Student: The target is a DUF1573 domain-containing protein from Flammeovirgaceae, and the binder is a nanobody.
Target sequence: MKIITKYILLFSLFLLTSLSHAQENEEDWQELSIQDGVEFVWMKTSSKISGNLNVVIKVKNTNPYKVFVAFEPTFICSEDKEENQPKEEIYLEADTEPSLHSFRVCTLENEPSVELKNLIIRKEN
Starting nanobody: QVQLVESGGGSVQAGGSLRLSCAASGSISSFYLVGWFRQAPGKEREGVAALRTGSGSTYYANSVKGRFTVSLDNAKNTVYLQMNSLKPEDTALYYCAATKYITRNPLDFILYQYWGQGTQVTVSA

The predicted pose of the binder on its target:
Amino acid sequence: MKIITKYILLFSLFLLTSLSHAQENEEDWQELSIQDGVEFVWMKTSSKISGNLNVVIKVKNTNPYKVFVAFEPTFICSEDKEENQPKEEIYLEADTEPSLHSFRVCTLENEPSVELKNLIIRKEN
Amino acid sequence: QVQLVESGGGSVQAGGSLRLSCAASGSISSFYLVGWFRQAPGKEREGVAALRTGSGSTYYANSVKGRFTVSLDNAKNTVYLQMNSLKPEDTALYYCAATKYITRNPLDFILYQYWGQGTQVTVSA
């Protein structure tokens, strides 16, 4: 009886740890913009090995139709340095999974801010 | 509750071959991408190979092109990495990973949601 209880407790703890680990980064998204039924959120992480910041922009189409989305992400790092990135373009079907766009910007920066310049959202047939 | 379990790691001499397997608890076809990543001590995790589940398209790091092959067996719900002509610099902990997100950067580890525990590959000179 005690041995069975020990295994049940260990198994439950393992499951909780696994679930927590698998979902941790997806809950750290910050709102960036909502325009024409397209939602933009972002998150950052850093690498202790490289010292680089990793920034991810997630784009979700909530329209019942396909869209073309174009934007120019600009990152404001420490000391007010702007790091402009090439234009991102994507076609998103209705009811599709979001797209992710990753950038390595703001070396050693912990608190970058993000702007979306030249945002275009166009209904596609 | 998706779980990925790698197997097939081990020690081989340079020029040898290994085949890694990744068994998934959920349907692999429900992901947009599945792939293999590796991390050597003191280095950042890097993409090795990836496969789009819908189209079957494959992507490889330049360092492994022509030597490694990623494949998917839908019936066995398993992803494989065939590693030929192994070199000492291929020594690393190898991870299987999967994502439902749409991306244009299939070898960027930050874009992957689900990860296995890893299997060690050691290549001696």
Both the complexes and the shifts in binding are computed, by a model that judges predicted interfaces, and none of it is measured. The first variant carries two replacements in the nanobody's CDR3 loop, Y101F and D108S. How does it do?

Tutor: It scores far below the template, which stays as it is. In the template, the nanobody's Y101 lies against the target's P98 and L100, while its D108 hydrogen-bonds to the target's S102 and forms a salt bridge with the target's R104. In the variant, neither new residue is placed with confidence. Serine has no charge to offer that arginine, which probably hurts. Phenylalanine could still pack, so the contacts don't show what Y101F contributes.

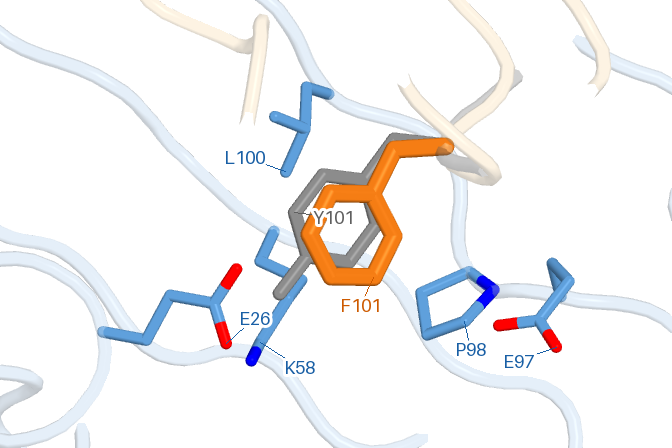
Nanobody replacement Y101F on the template's pose, old side chain gray, new one orange, and target residues, including K58, P98 and L100, blue. Each close-up shows one of several predicted models, with close polar atoms joined by dashes; only those that persist from model to model count as bonds in the text.

Student: Next, I102Y with I110S, both also in CDR3?

Tutor: The modelled interaction gets much weaker, and the template is kept. I102 packs on the target's T96 and S99, and its backbone hydrogen-bonds with the backbone of P98 and L100. I110 rests on the target's T45, N54 and V56. The model loses its grip on both positions. Serine is small and polar, so it likely makes a poor partner for V56, but the two replacements can't be separated here.

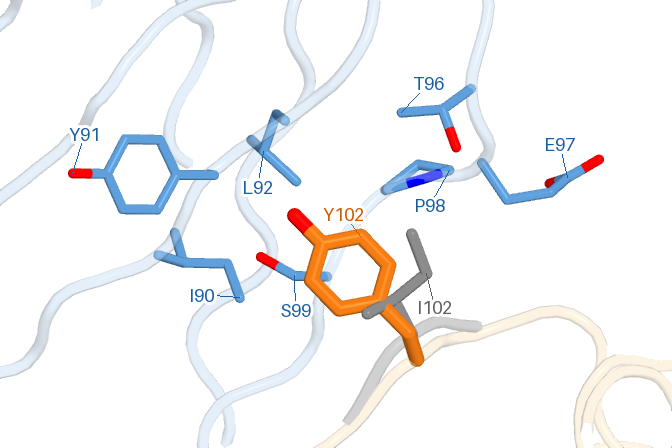
Nanobody replacement I102Y on the template's pose, near the target's I90, T96, P98 and S99.

Student: What if position 102 becomes lysine instead, I102K, together with D108L?

Tutor: This variant also lands far below the template, which remains in place. Lysine puts a charge where a greasy side chain had packed on T96 and S99, and leucine removes the acid that pairs with the target's R104. Neither residue gets a reliable position. Losing the salt bridge is a plausible part of the cost, though the share of each replacement is unknown.

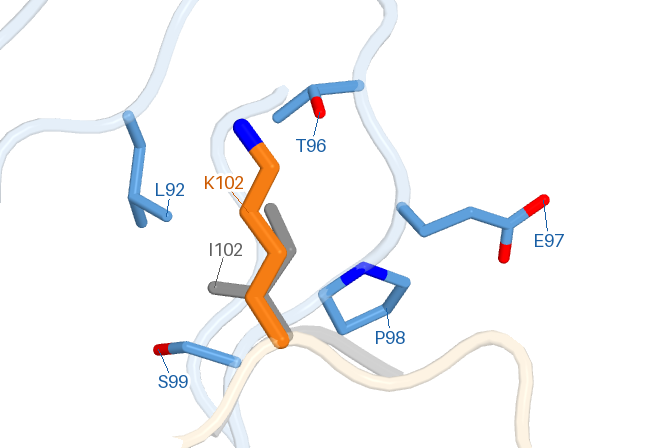
Nanobody replacement I102K on the template's pose, near the target's T96, E97, P98 and S99.

Student: And F109L with L111K, further along CDR3?

Tutor: Predicted binding drops sharply, so the template doesn't change. F109 only grazes the target's R104, whereas L111 packs on V56, L100 and S102. Neither replacement is confidently placed. A charged lysine is probably a bad match for the greasy V56 and L100, and F109L had little contact to lose.

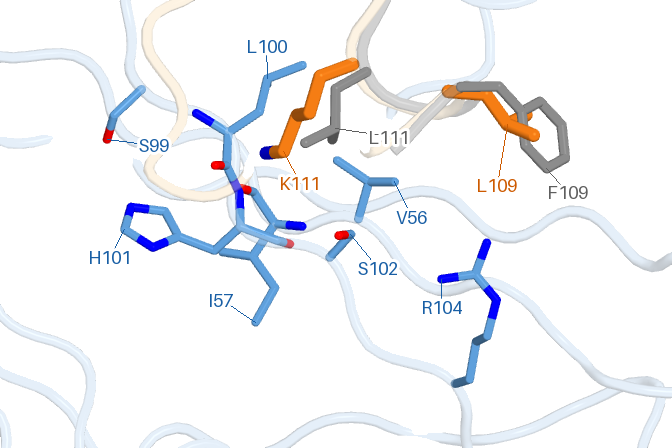
Nanobody replacements L111K and F109L on the template's pose, near the target's V56, L100, S102 and R104.

Student: Now R104T and L111I. The first is the nanobody's own R104, not the target's?

Tutor: Yes, the nanobody's, in CDR3. This variant scores above the template and becomes the new one. The old arginine merely brushed the target's E88 and E89; threonine hydrogen-bonds to E88 and packs on I90. Isoleucine at 111 keeps L100 but gives up V56 and S102, and I110 loses T45. The new contacts are all at 104, so the gain may come from there, but the pair was tried together.

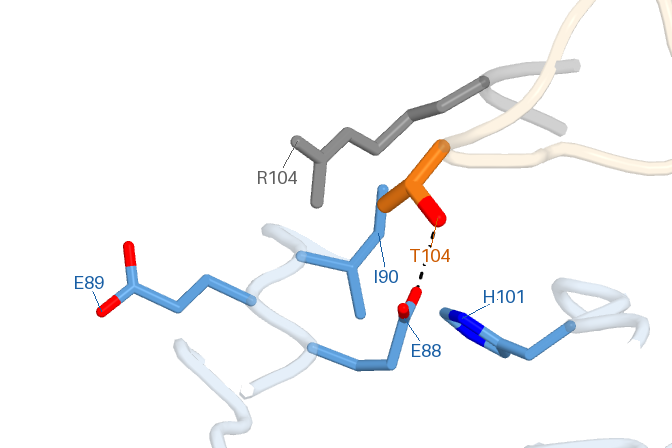
Nanobody replacement R104T, near the target's E88, E89 and I90.

Student: On that new template, K100N with F109Y?

Tutor: Far below it, so the template holds. K100 packs on the target's E97, and F109 barely meets the target's R104. Both replacements end up without a trustworthy position. Asparagine lacks the positive charge that suits a glutamate, which may explain some of the fall.

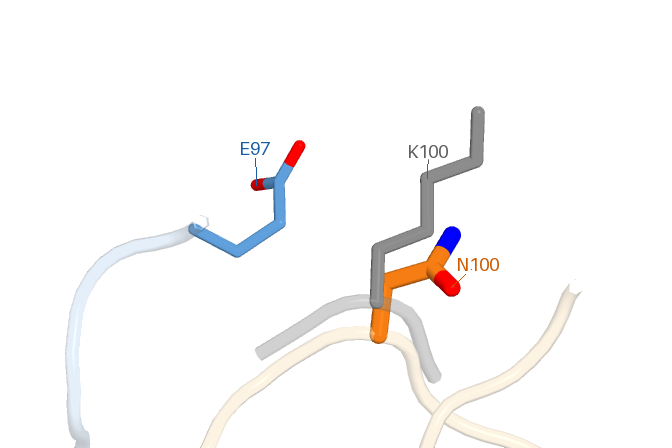
Nanobody replacement K100N, near the target's E97.

Student: T103N alongside D108L?

Tutor: The modelled interaction is again much weaker, and the template stands. The side chain of T103 hydrogen-bonds to the backbone of the target's L100, and D108 still holds S102 and R104. Both links vanish from the confident picture. Leucine can't replace the acid's charge; whether asparagine does harm of its own is left open.

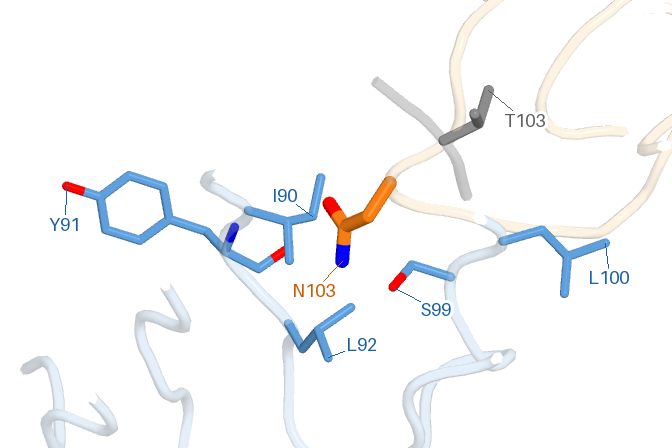
Nanobody replacement T103N on the template's pose, near the target's I90, S99 and L100.

Student: I102F, with F109Y again?

Tutor: It scores below the template, though not by the widest margin, and isn't carried forward. Here the residues stay placed. F102 keeps the backbone hydrogen bonds with P98 and L100 and the packing on T96 and S99, adds E97, and loses I90. Y109 even gains a hydrogen bond to the target's N54. Perhaps the bulkier ring fits less well at 102, but the contacts alone don't settle it.

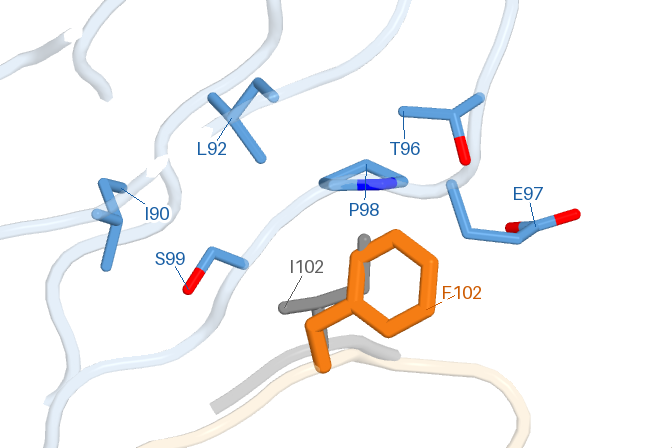
Nanobody replacement I102F, near the target's I90, T96, E97 and S99.

Student: Y101F returns, this time with I111A?

Tutor: Predicted binding falls a long way, and the template stays. Y101 now packs on the target's K58 as well as P98 and L100, and I111 packs on L100. Neither replacement is held with confidence. Alanine is small and probably covers too little of L100. As before, the listed contacts don't say why tyrosine would be preferred to phenylalanine.

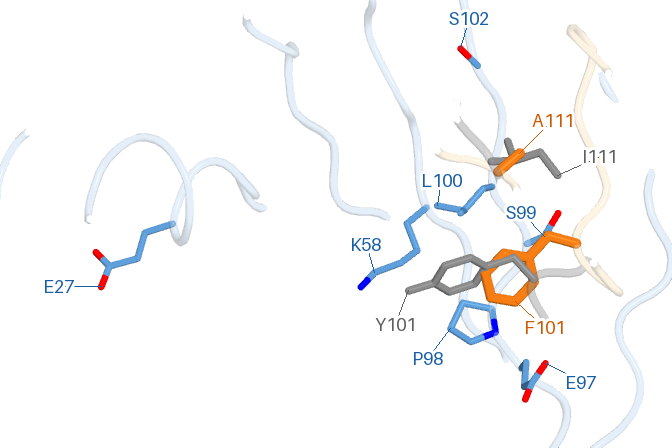
Nanobody replacements Y101F and I111A, near the target's K58, P98, L100 and S102.

Student: Y101D with D108S?

Tutor: Much weaker in the model, with the template unchanged. Aspartate gives up the broad aromatic ring that lay on K58, P98 and L100, and serine gives up the charge facing the target's R104. Both positions lose their defined contacts. The lost ring and the lost charge are each a likely cost, and nothing here ranks them.

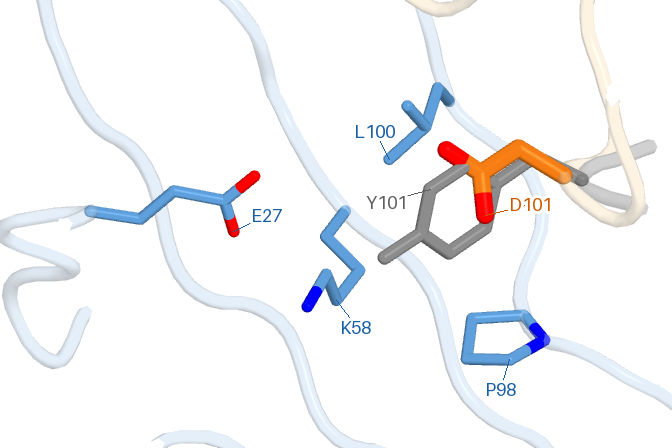
Nanobody replacement Y101D on the template's pose, near the target's K58, P98 and L100.

Student: Y101R with I102L?

Tutor: This one sits far below the template, which is retained. Arginine brings a positive charge towards the target's K58, so repulsion is a reasonable suspect. Leucine is as greasy as the isoleucine that packed on I90, T96 and S99, yet it too lacks a dependable position, and its own effect stays hidden.

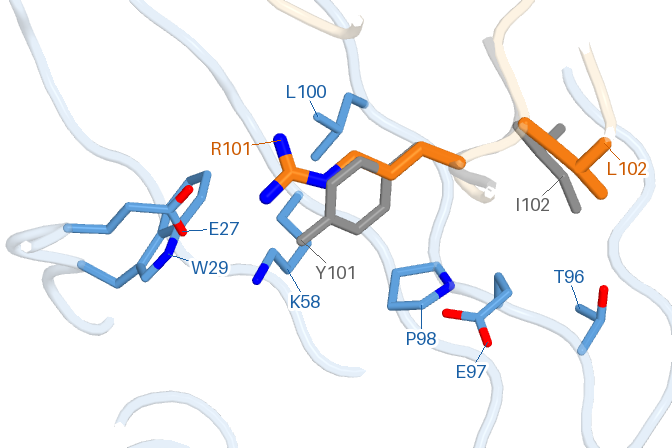
Nanobody replacements I102L and Y101R on the template's pose, near the target's K58, T96, P98 and L100.

Student: N105K with I111L, which puts the original leucine back at 111?

Tutor: The modelled interaction gets stronger, and this variant becomes the template. N105 had hardly touched the target's S102; the lysine side chain hydrogen-bonds to that residue's backbone. L111 packs on V56, L100 and S102 once more. The hydrogen bond from T104 to E88 disappears, evidently at a tolerable price. Lysine's longer reach and leucine's wider packing may both help, but neither was tested alone.

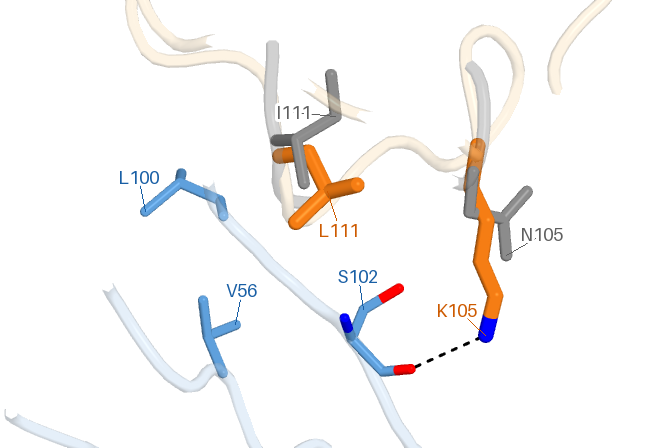
Nanobody replacements I111L and N105K, near the target's V56, L100 and S102.

Student: On this template, I102W with F109Q?

Tutor: Far below, so it is dropped. I102 packs on I90 and S99 and keeps its backbone hydrogen bonds with P98 and L100; F109 only skims N54 and the target's R104. Neither newcomer is confidently placed. Tryptophan is much larger than isoleucine and may be too big for the spot.

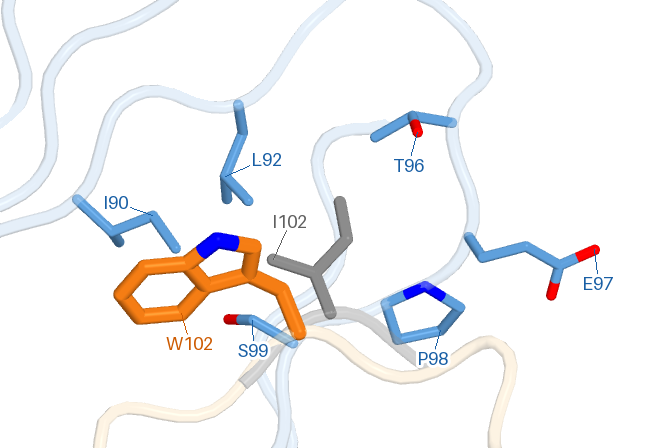
Nanobody replacement I102W, near the target's I90, P98 and S99.

Student: I102Y with T104F?

Tutor: It scores below the template, without collapsing, and the template is kept. Y102 retains every listed contact of I102, including the backbone hydrogen bonds. F104 packs on I90 and H101, where threonine had only brushed E88 and I90. On paper that is more contact, so the contacts don't explain the drop.

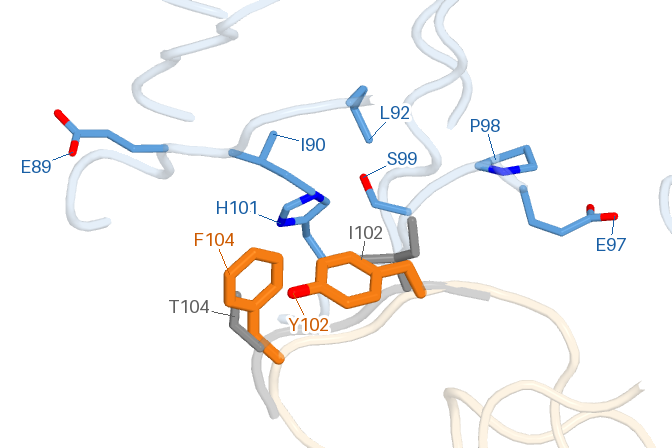
Nanobody replacements I102Y and T104F, near the target's I90, S99 and H101.

Student: K100G with Y101K?

Tutor: Predicted binding is far weaker, and the template remains. Glycine has no side chain to lay on the target's E97, and lysine swaps an aromatic ring for a positive charge near K58. Both positions lose their confident contacts, and the charge changes look unfavorable on each side.

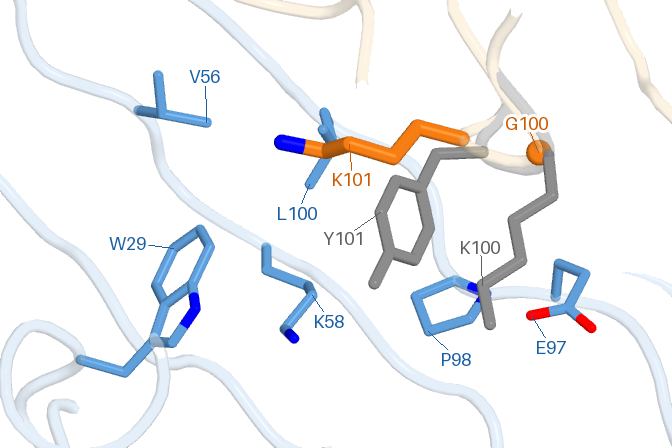
Nanobody replacements Y101K and K100G on the template's pose, near the target's K58, E97, P98 and L100.

Student: So which design is best overall?

Tutor: The template from the N105K and I111L variant. It is predicted to bind far better than the start, and differs from it only by R104T and N105K.
Best nanobody: QVQLVESGGGSVQAGGSLRLSCAASGSISSFYLVGWFRQAPGKEREGVAALRTGSGSTYYANSVKGRFTVSLDNAKNTVYLQMNSLKPEDTALYYCAATKYITTKPLDFILYQYWGQGTQVTVSA

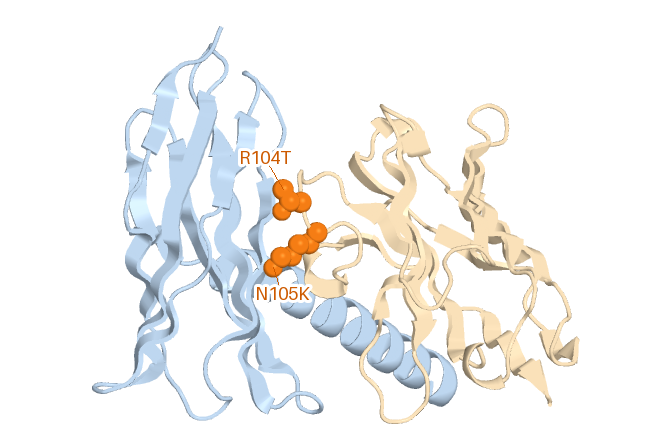
The whole final complex, target pale blue and nanobody pale orange, with the side chains that differ from the start as orange spheres.

Student: What does this target want from a binder, then?

Tutor: The predictions favor a CDR3 that matches a greasy patch edged with charge. At 101, keep tyrosine over P98, L100 and K58: phenylalanine, aspartate, arginine and lysine all came with large drops. At 102, favor isoleucine, since every variant that changed it scored lower. At 111, a sizeable greasy side chain suits V56 and L100; lysine and alanine did badly in their pairs. Position 110 also seems to want a greasy residue, on the strength of one paired test.

For charge, keep an acid at 108 for the target's R104, and lysine at 100 beside E97. Threonine at 104 and lysine at 105 belong to the improved designs. Avoid adding positive charge near K58 or stripping the acid at 108. Since every variant changed two residues, these are leanings rather than proofs, and position 109, which hardly touches the target, teaches little on its own.